Mutations in an antibody Fv designed against Pseudomonas GroES

The target is GroES from Pseudomonas, the co-chaperonin that helps GroEL fold proteins. The site combines strands, loops and a short helix, and mixes hydrophobic and polar side chains.

Target sequence: MKLRPLHDRVVIRRSEEETKTAGGIVLPGSAAEKPNRGEIVAVGTGRVLDNGEVRALAVKVGDKVVFGPYSGSNTVKVDGEDLLVMSENEILAVVEG

Starting Fv: VH: EVKLVESGGDLVKPGGSLKLSCAASGFTFDDYPMSWVRQTPDKRLEWVATISKGSIKTYYPDSVKGRFTISRDNAKNTLYLQIDSLKSEDTAIYFCARVPTSVTGSYWGQGTSVTVSS VL: DIVMTQSPATLSVTPGDRVSLSCRASQTIEFLLHWYQQKSHESPRLLIKFASTRISGIPSRFSGSGSGSDFTLSINSVEPEDVGVYYCQNFERVPETFGGGTKLEIK

Predicted structure:
């Protein structure tokens, strides 16, 4: 079960809000907004530039990313899981360890 | 070069309406969320609207929600802000801005002036 | 809403001074903070995105640091052309909010 993003698009599995506090209390899922973070699970073949060349994307499968408050509107449900499809330029940063 | 040019600012009475426009050039307009930010006479900056790249979602602070409507026409590379039920506190310079990404900066136009006065 | 507090409100300096402008967020915004410069009669210009990434074309004397809720914009040798108002902006969540600004002026 797969999405294959085209060109400069990526597929992101959005992070879930942590459901425990420092004291171990589980918060209801509806009590917290999902963060603007996730993991890249698929990438397109590259961005087509104005001159026709294809530039490889700056992100790869497995990258943990931060995207802006205005991204993530393109949700697709696959096998009961909500995945985000967005262009590379909607990603703000890769979280590095 | 990225260029954003706002227009449509005017002097209006309280309760009135205006439609602001922002002409964009020098970048692929369709690829970016776009925002309106205003600067009040005391020089404070206030974000007032953002529209997603696909025109799927719009975002507003509570201070303008229900009165302001952001829209875009990607075929014309133009961003709009409809401002209704104007109040004196809406007096400001309204800037059109491209939202920054990981690889690009933000650009603001020169602004268009809206004055709400009885 | 996240309140952004800038200090000082006004900073009077001599050319060549090293200065630091403070911005504090009422809640963590991680690194999702932008710094803008607005010169007289101009629109704001983005200087630093994401707390520390200087925008292409911005002089190297400008730098940003900090994360979480405490952020600093530094100018390591102020020049007369740096006169203006500097704003920080929360970009972590809606509503985006700006600080009240720090006015930089030459003595």
């Amino acid at each position: 079960m797969k999405l294959r993003p085209l060109h400069d698009r990526v597929v992101i599995r959005r992070s879930e809000e942590e459901t425990k506090t420092a004291g171990g209390i589980v918060l209801p899922g509806s009590a917290a907004e999902k963060p603007n973070r996730g993991e890249i699970v698929a990438v397109g073949t590259g961005r087509v530039l104005d001159n026709g060349e294809v530039r490889a994307l700056a992100v790869k499968v497995g990258d943990k990313v931060v995207f802006g408050p205005y991204s993530g509107s393109n949700t697709v449900k696959v096998d009961g899981e909500d995945l985000l499809v967005m262009s590379e330029n909607e990603i703000l940063a890769v979280v590095e360890g | 070069e990225v260029k954003l040019v706002e227009s449509g600012g005017d002097l209006v009475k309280p309760g009135g309406s205006l439609k602001l426009s922002c002409a964009a050039s020098g970048f692929t307009f369709d690829d970016y969320p776009m925002s309106w930010v205003r600067q009040t006479p005391d020089k404070r900056l206030e974000w007032v609207a953002t529209i997603s790249k696909g025109s799927i979602k719009t975002y507003y602070p509570d201070s303008v929600k229900g009165r302001f409507t952001i829209s875009r026409d990607n075929a014309k590379n133009t961003l709009y802000l409809q401002i209704d039920s104007l109040k004196s506190e809406d007096t400001a310079i309204y800037f059109c801005a491209r939202v920054p990404t990981s690889v690009t900066g933000s650009y603001w136009g020169q602004g268009t002036s809206v004055t709400v006065s009885s | 809403d996240i309140v952004m507090t800038q200090s000082p409100a006004t900073l009077s300096v001599t050319p060549g001074d090293r200065v630091s402008l403070s911005c504090r967020a009422s809640q963590t915004i991680e690194f999702l903070l932008h710094w803008y410069q607005q010169k007289s009669h101009e629109s704001p210009r983005l200087l630093i995105k994401f707390a520390s990434t200087r925008i292409s074309g911005i002089p190297s004397r400008f730098s940003g640091s900090g994360s979480g809720s405490d952020f600093t914009l530094s100018i390591n040798s102020v020049e007369p052309e740096d006169v203006g108002v500097y704003y920080c902006q929360n970009f972590e969540r809606v509503p985006e909010t700006f600080g009240g600004g720090t006015k930089l002026e030459i003595k």

Numbering runs sequentially along each chain, and residues without a heavy-chain or light-chain label belong to GroES. All structures and effects on binding here are computed, not measured. Each candidate is built on and compared with the baseline, the best design so far.

The first candidate has aspartate in place of heavy-chain Val103 and tryptophan in place of light-chain Phe91, both in CDR3 loops. The starting Fv has no reliable pose, so the old contacts are unknown. Predicted affinity increases greatly, and this becomes the baseline. Heavy-chain Asp103 rests against Asn89, and light-chain Trp91 covers Gly68, Pro69 and Leu92. The broad indole plausibly suits that patch, though the mutations share the credit.

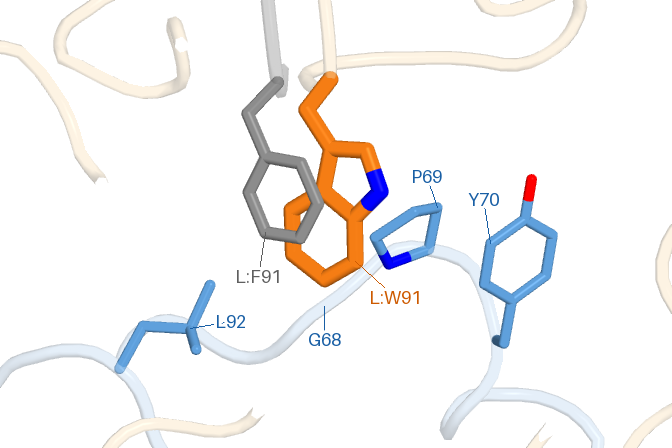
Tryptophan in place of light-chain Phe91 near GroES Gly68, Pro69, Tyr70 and Leu92, with the old side chain gray, the new one orange and target residues blue. Throughout, dashed lines are the polar contacts of just the one model drawn; the discussion ignores those that don't recur across predictions.

Next comes threonine in place of light-chain Trp91, the residue covering Gly68, Pro69 and Leu92. The candidate comes out far behind in the prediction, with no dependable pose. A small polar side chain probably cannot span the patch.

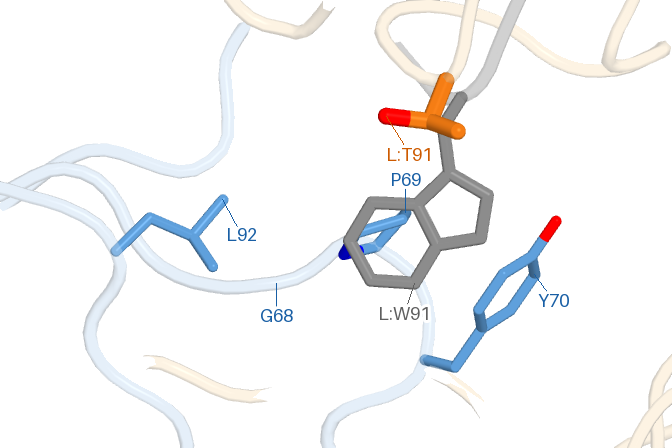
Threonine in place of light-chain Trp91, with GroES Gly68, Pro69, Tyr70 and Leu92.

Methionine in place of light-chain Trp91, over the same patch, is paired with valine in place of light-chain Phe31, a CDR1 residue lying against Val66 and Leu92. This is a much poorer predicted binder, again without a settled pose. Both replacements are hydrophobic, suggesting that ring size or shape matters at one or both positions.

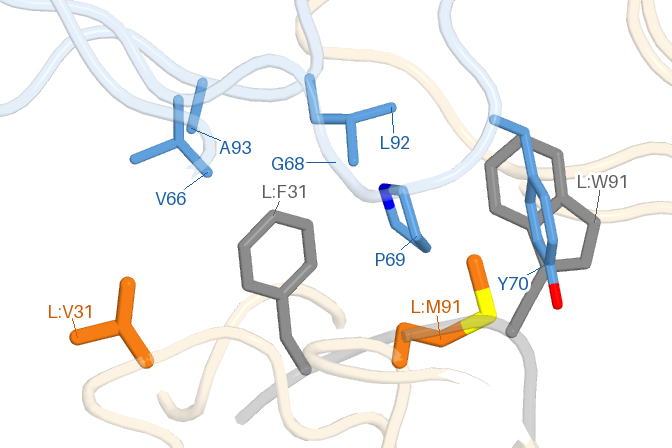
Methionine in place of light-chain Trp91 and valine in place of light-chain Phe31, with GroES Val66, Gly68, Pro69 and Leu92.

Alanine goes in place of light-chain Leu32, which only grazes Leu92 of GroES. The mutation is expected to reduce affinity, and the pose becomes uncertain. So faint a contact hardly explains this; the leucine may support the neighboring rings.

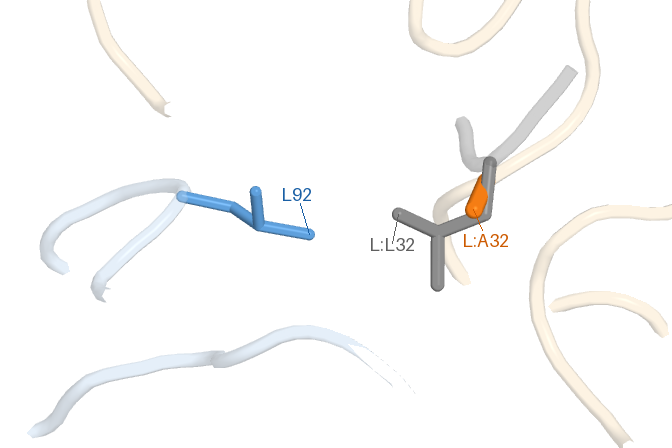
Alanine in place of light-chain Leu32, with GroES Leu92.

Threonine in place of heavy-chain Ser52, which brushes Ser73 from CDR2, comes with phenylalanine in place of light-chain Glu92, which brushes Asn36 and Pro69. The candidate comes out ahead in the prediction, and both mutations enter the baseline. Their own contacts stay faint, with the threonine also reaching Tyr70. However, heavy-chain Ile56 now packs against Ser73 and heavy-chain Asp103 hydrogen-bonds to Asn89, so the benefit may be indirect.

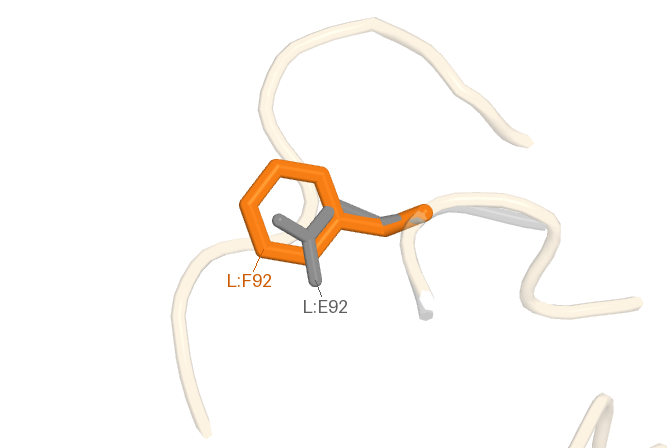
Phenylalanine in place of light-chain Glu92, with no target residue close enough to be drawn.

In heavy-chain CDR2, valine goes in place of Ile56, which contacts the target's Ser73 and Asn74, and phenylalanine in place of Tyr59, which contacts its Tyr70. Predicted affinity decreases. The phenylalanine still meets Tyr70, but the shorter valine scarcely reaches Ser73. Heavy-chain Pro33 leaves Tyr70 and heavy-chain Lys53 loses its hydrogen bond to Ser87, suggesting a looser fit.

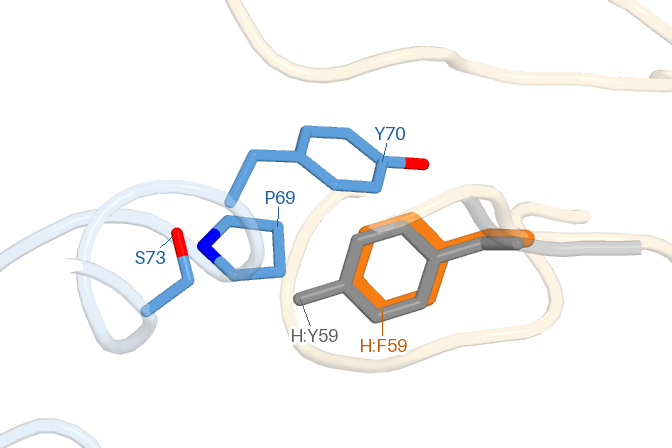
Phenylalanine in place of heavy-chain Tyr59, with GroES Pro69, Tyr70 and Ser73.

The next candidate has alanine in place of heavy-chain Ser102 and valine in place of light-chain Glu96. The serine hydrogen-bonds to the backbone of Asn89 and Ile91 and touches Leu92; the glutamate hydrogen-bonds to Tyr70. It is a poorer predicted binder. Alanine keeps the backbone-to-backbone bond with Asn89 and valine still touches Tyr70, but the side-chain hydrogen bonds are gone. That loss probably outweighs a new bond between the backbone of light-chain Phe92 and Asn36.

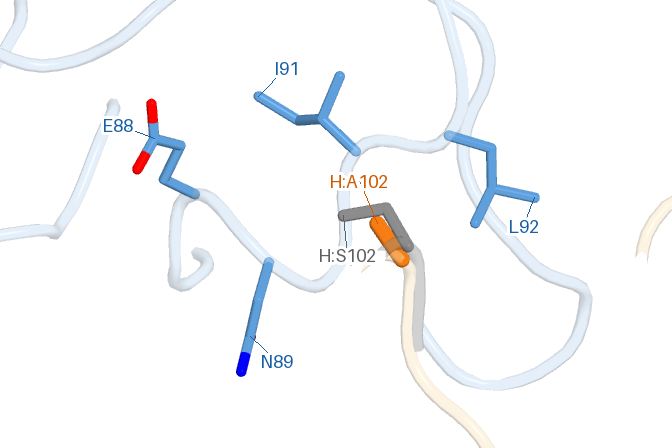
Alanine in place of heavy-chain Ser102, with GroES Glu88, Asn89, Ile91 and Leu92.

Leucine in place of light-chain Glu96, the partner of Tyr70, is tried alone. Predicted affinity decreases sharply. Leucine contacts Pro69 and Tyr70 but, like valine, cannot hydrogen-bond through its side chain. Light-chain Trp91 slips off Gly68, heavy-chain Pro33 leaves Tyr70, and heavy-chain Asp103 loses its bond to Asn89. The extra bulk over valine may displace neighbors as well.

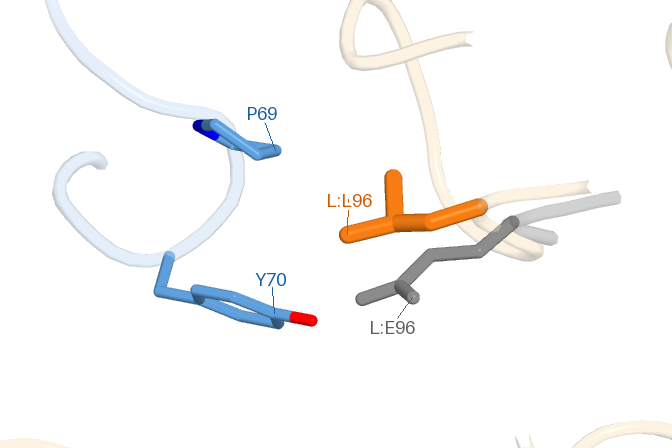
Leucine in place of light-chain Glu96, with GroES Pro69 and Tyr70.

Arginine in place of heavy-chain Ser102, which bonds to the Asn89 and Ile91 backbone, accompanies tyrosine in place of light-chain Phe92, which skims Asn36 and Pro69. Predicted affinity is about level, and the baseline stays. The tyrosine remains peripheral, while arginine keeps the backbone-to-backbone bond and forms a salt bridge with Glu88. This may offset losing the serine's hydroxyl bonds and the links from heavy-chain Asp103 to Arg47 and Asn89 and from heavy-chain Lys53 to Ser87.

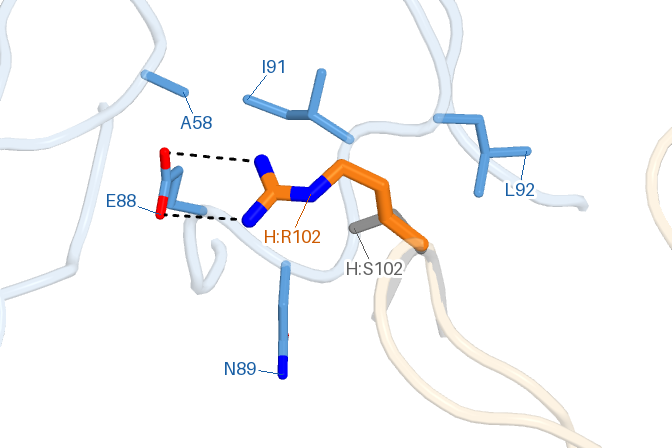
Arginine in place of heavy-chain Ser102, with GroES Glu88, Asn89, Ile91 and Leu92.

Glutamate goes in place of heavy-chain Lys57, which lies against Ser73, and lysine in place of light-chain Arg93, which forms a salt bridge with Glu33. The pair comes out behind in the prediction. Glutamate still touches Ser73, though heavy-chain Ile56 no longer does, and the new lysine finds no lasting partner. Arginine's reach and broad guanidinium may matter beyond its charge, but neither mutation is isolated.

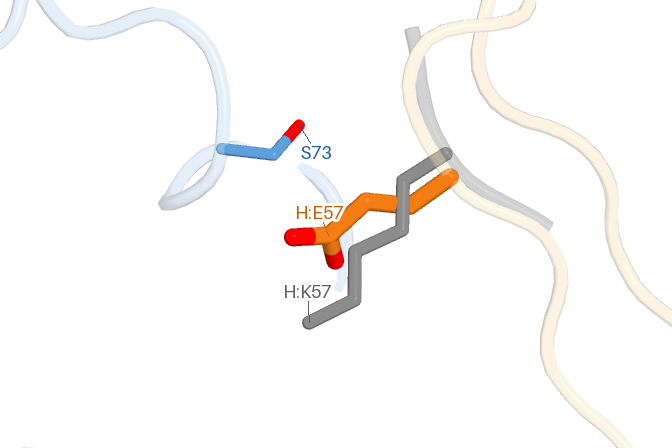
Glutamate in place of heavy-chain Lys57, with GroES Ser73.

Glycine in place of heavy-chain Lys53, which bonds to Ser87 and Glu90, is combined with lysine in place of light-chain Phe31, which covers Val66, Leu92 and Ala93. The combination is expected to reduce affinity greatly, and no reliable pose emerges. Removing a salt bridge and putting a charge against a hydrophobic patch could each be responsible.

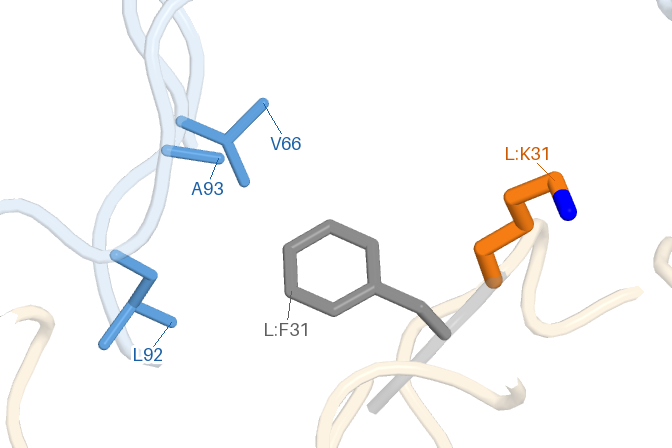
Lysine in place of light-chain Phe31, with GroES Val66, Leu92 and Ala93.

Glycine goes in place of heavy-chain Ser55, which has no persistent contact with GroES. Predicted affinity decreases. Glycine makes no steady contact either, but adjacent heavy-chain Ile56 loses Ser73 and Asn74. Added flexibility may unsettle the CDR2 loop.

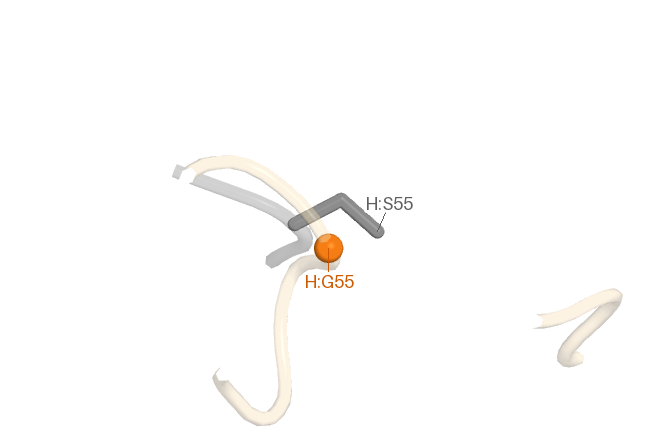
Glycine in place of heavy-chain Ser55, with no target residue close enough to be drawn.

Leucine goes in place of light-chain Trp91, which in this baseline contacts Gly68, Pro69, Tyr70 and Leu92. The result is a far poorer predicted binder. Leucine just grazes Pro69, and although light-chain Leu32 gains Val66, light-chain Phe31 loses Leu92 and heavy-chain contacts with Asn74 and Asn89 weaken. A branched aliphatic group seems unable to replace the flat ring.

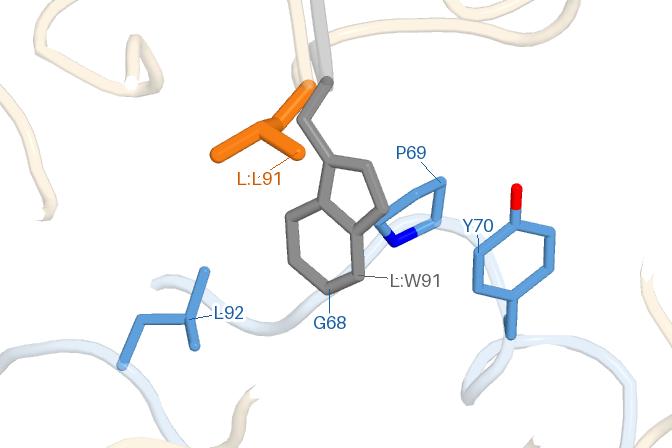
Leucine in place of light-chain Trp91, with GroES Gly68, Pro69, Tyr70 and Leu92.

Another candidate has isoleucine in place of heavy-chain Ser102, the partner of the Asn89 and Ile91 backbone, and tyrosine in place of light-chain Phe31, which sits on Val66, Leu92 and Ala93. It comes out far behind in the prediction. Isoleucine touches Asn89 and Leu92 but loses even the backbone-to-backbone bond that alanine and arginine keep, and tyrosine only skims its patch. Branching may distort heavy-chain CDR3, and the hydroxyl may suit the hydrophobic surface poorly.

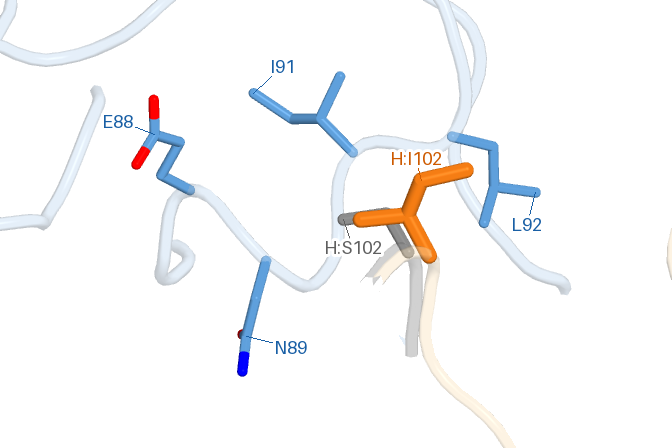
Isoleucine in place of heavy-chain Ser102, with GroES Glu88, Asn89, Ile91 and Leu92.

Threonine in place of heavy-chain Asp103, which bonds to Arg47 and Asn89, joins phenylalanine in place of light-chain Trp91, which spans Gly68, Pro69, Tyr70 and Leu92. Predicted affinity decreases. Threonine loses both bonds and barely reaches Asn89, while phenylalanine keeps Pro69 and Tyr70 only. The drop is smaller than with leucine at light-chain position 91, suggesting that a smaller aromatic ring does part of the job.

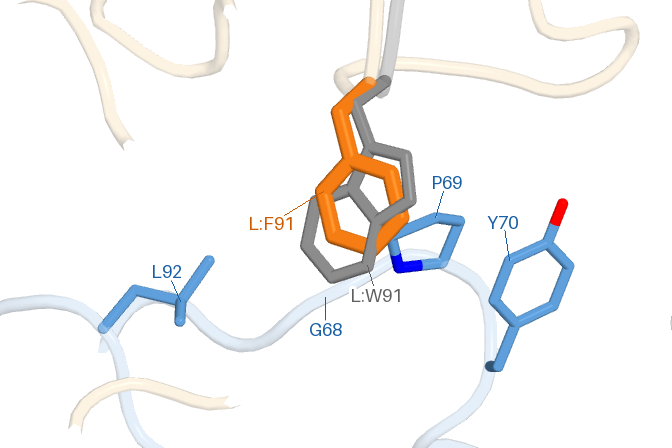
Phenylalanine in place of light-chain Trp91, with GroES Gly68, Pro69, Tyr70 and Leu92.

Asparagine goes in place of heavy-chain Thr101, a CDR3 residue resting against Asn89. The mutation is expected to enhance affinity and enters the baseline. Asparagine rests against the same residue, and heavy-chain Lys53 loses its hydrogen bond to Ser87, so the contacts do not explain the gain.

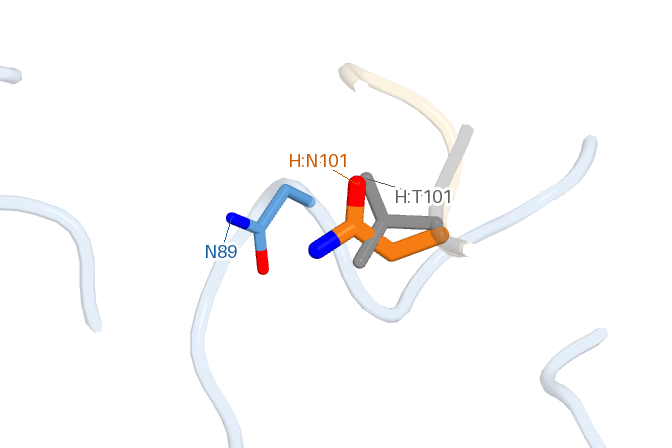
Asparagine in place of heavy-chain Thr101, with GroES Asn89.

This candidate is the best overall, a far better predicted binder than the start, with a confidently modelled interface. It carries heavy-chain Thr52, Asn101 and Asp103 and light-chain Trp91 and Phe92.

Final Fv: VH: EVKLVESGGDLVKPGGSLKLSCAASGFTFDDYPMSWVRQTPDKRLEWVATITKGSIKTYYPDSVKGRFTISRDNAKNTLYLQIDSLKSEDTAIYFCARVPNSDTGSYWGQGTSVTVSS VL: DIVMTQSPATLSVTPGDRVSLSCRASQTIEFLLHWYQQKSHESPRLLIKFASTRISGIPSRFSGSGSGSDFTLSINSVEPEDVGVYYCQNWFRVPETFGGGTKLEIK

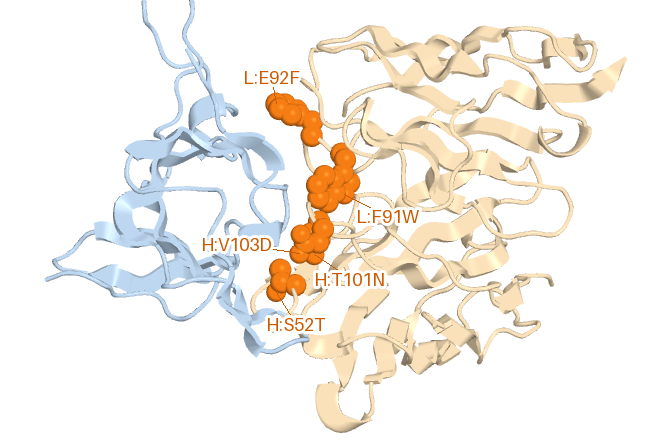
The whole final complex, with GroES pale blue, the Fv pale orange and side chains that differ from the start as orange spheres.

The predictions favor aromatic cover for the hydrophobic part of the site: tryptophan at light-chain position 91 over Gly68, Pro69 and Leu92, and phenylalanine at light-chain position 31 over Val66, Leu92 and Ala93, though the latter is only varied alongside other mutations. Tyr70 is best met by both packing and hydrogen bonds, with light-chain Glu96 and heavy-chain Thr50 bonding to it while heavy-chain Pro33 and Tyr59 and light-chain Val94 surround it.

Around Asn89 they favor short polar residues in heavy-chain CDR3: Asn101, Ser102 bonding to the target backbone, and Asp103 also pairing with Arg47. Further salt bridges join heavy-chain Lys53 to Glu90, light-chain Arg93 to Glu33 and light-chain Glu30 to Arg37. The predictions argue against non-aromatic replacements for light-chain Trp91, hydrophobic ones for light-chain Glu96, and trimming light-chain Leu32 or heavy-chain Ser55, which appear to support the interface while making little contact themselves.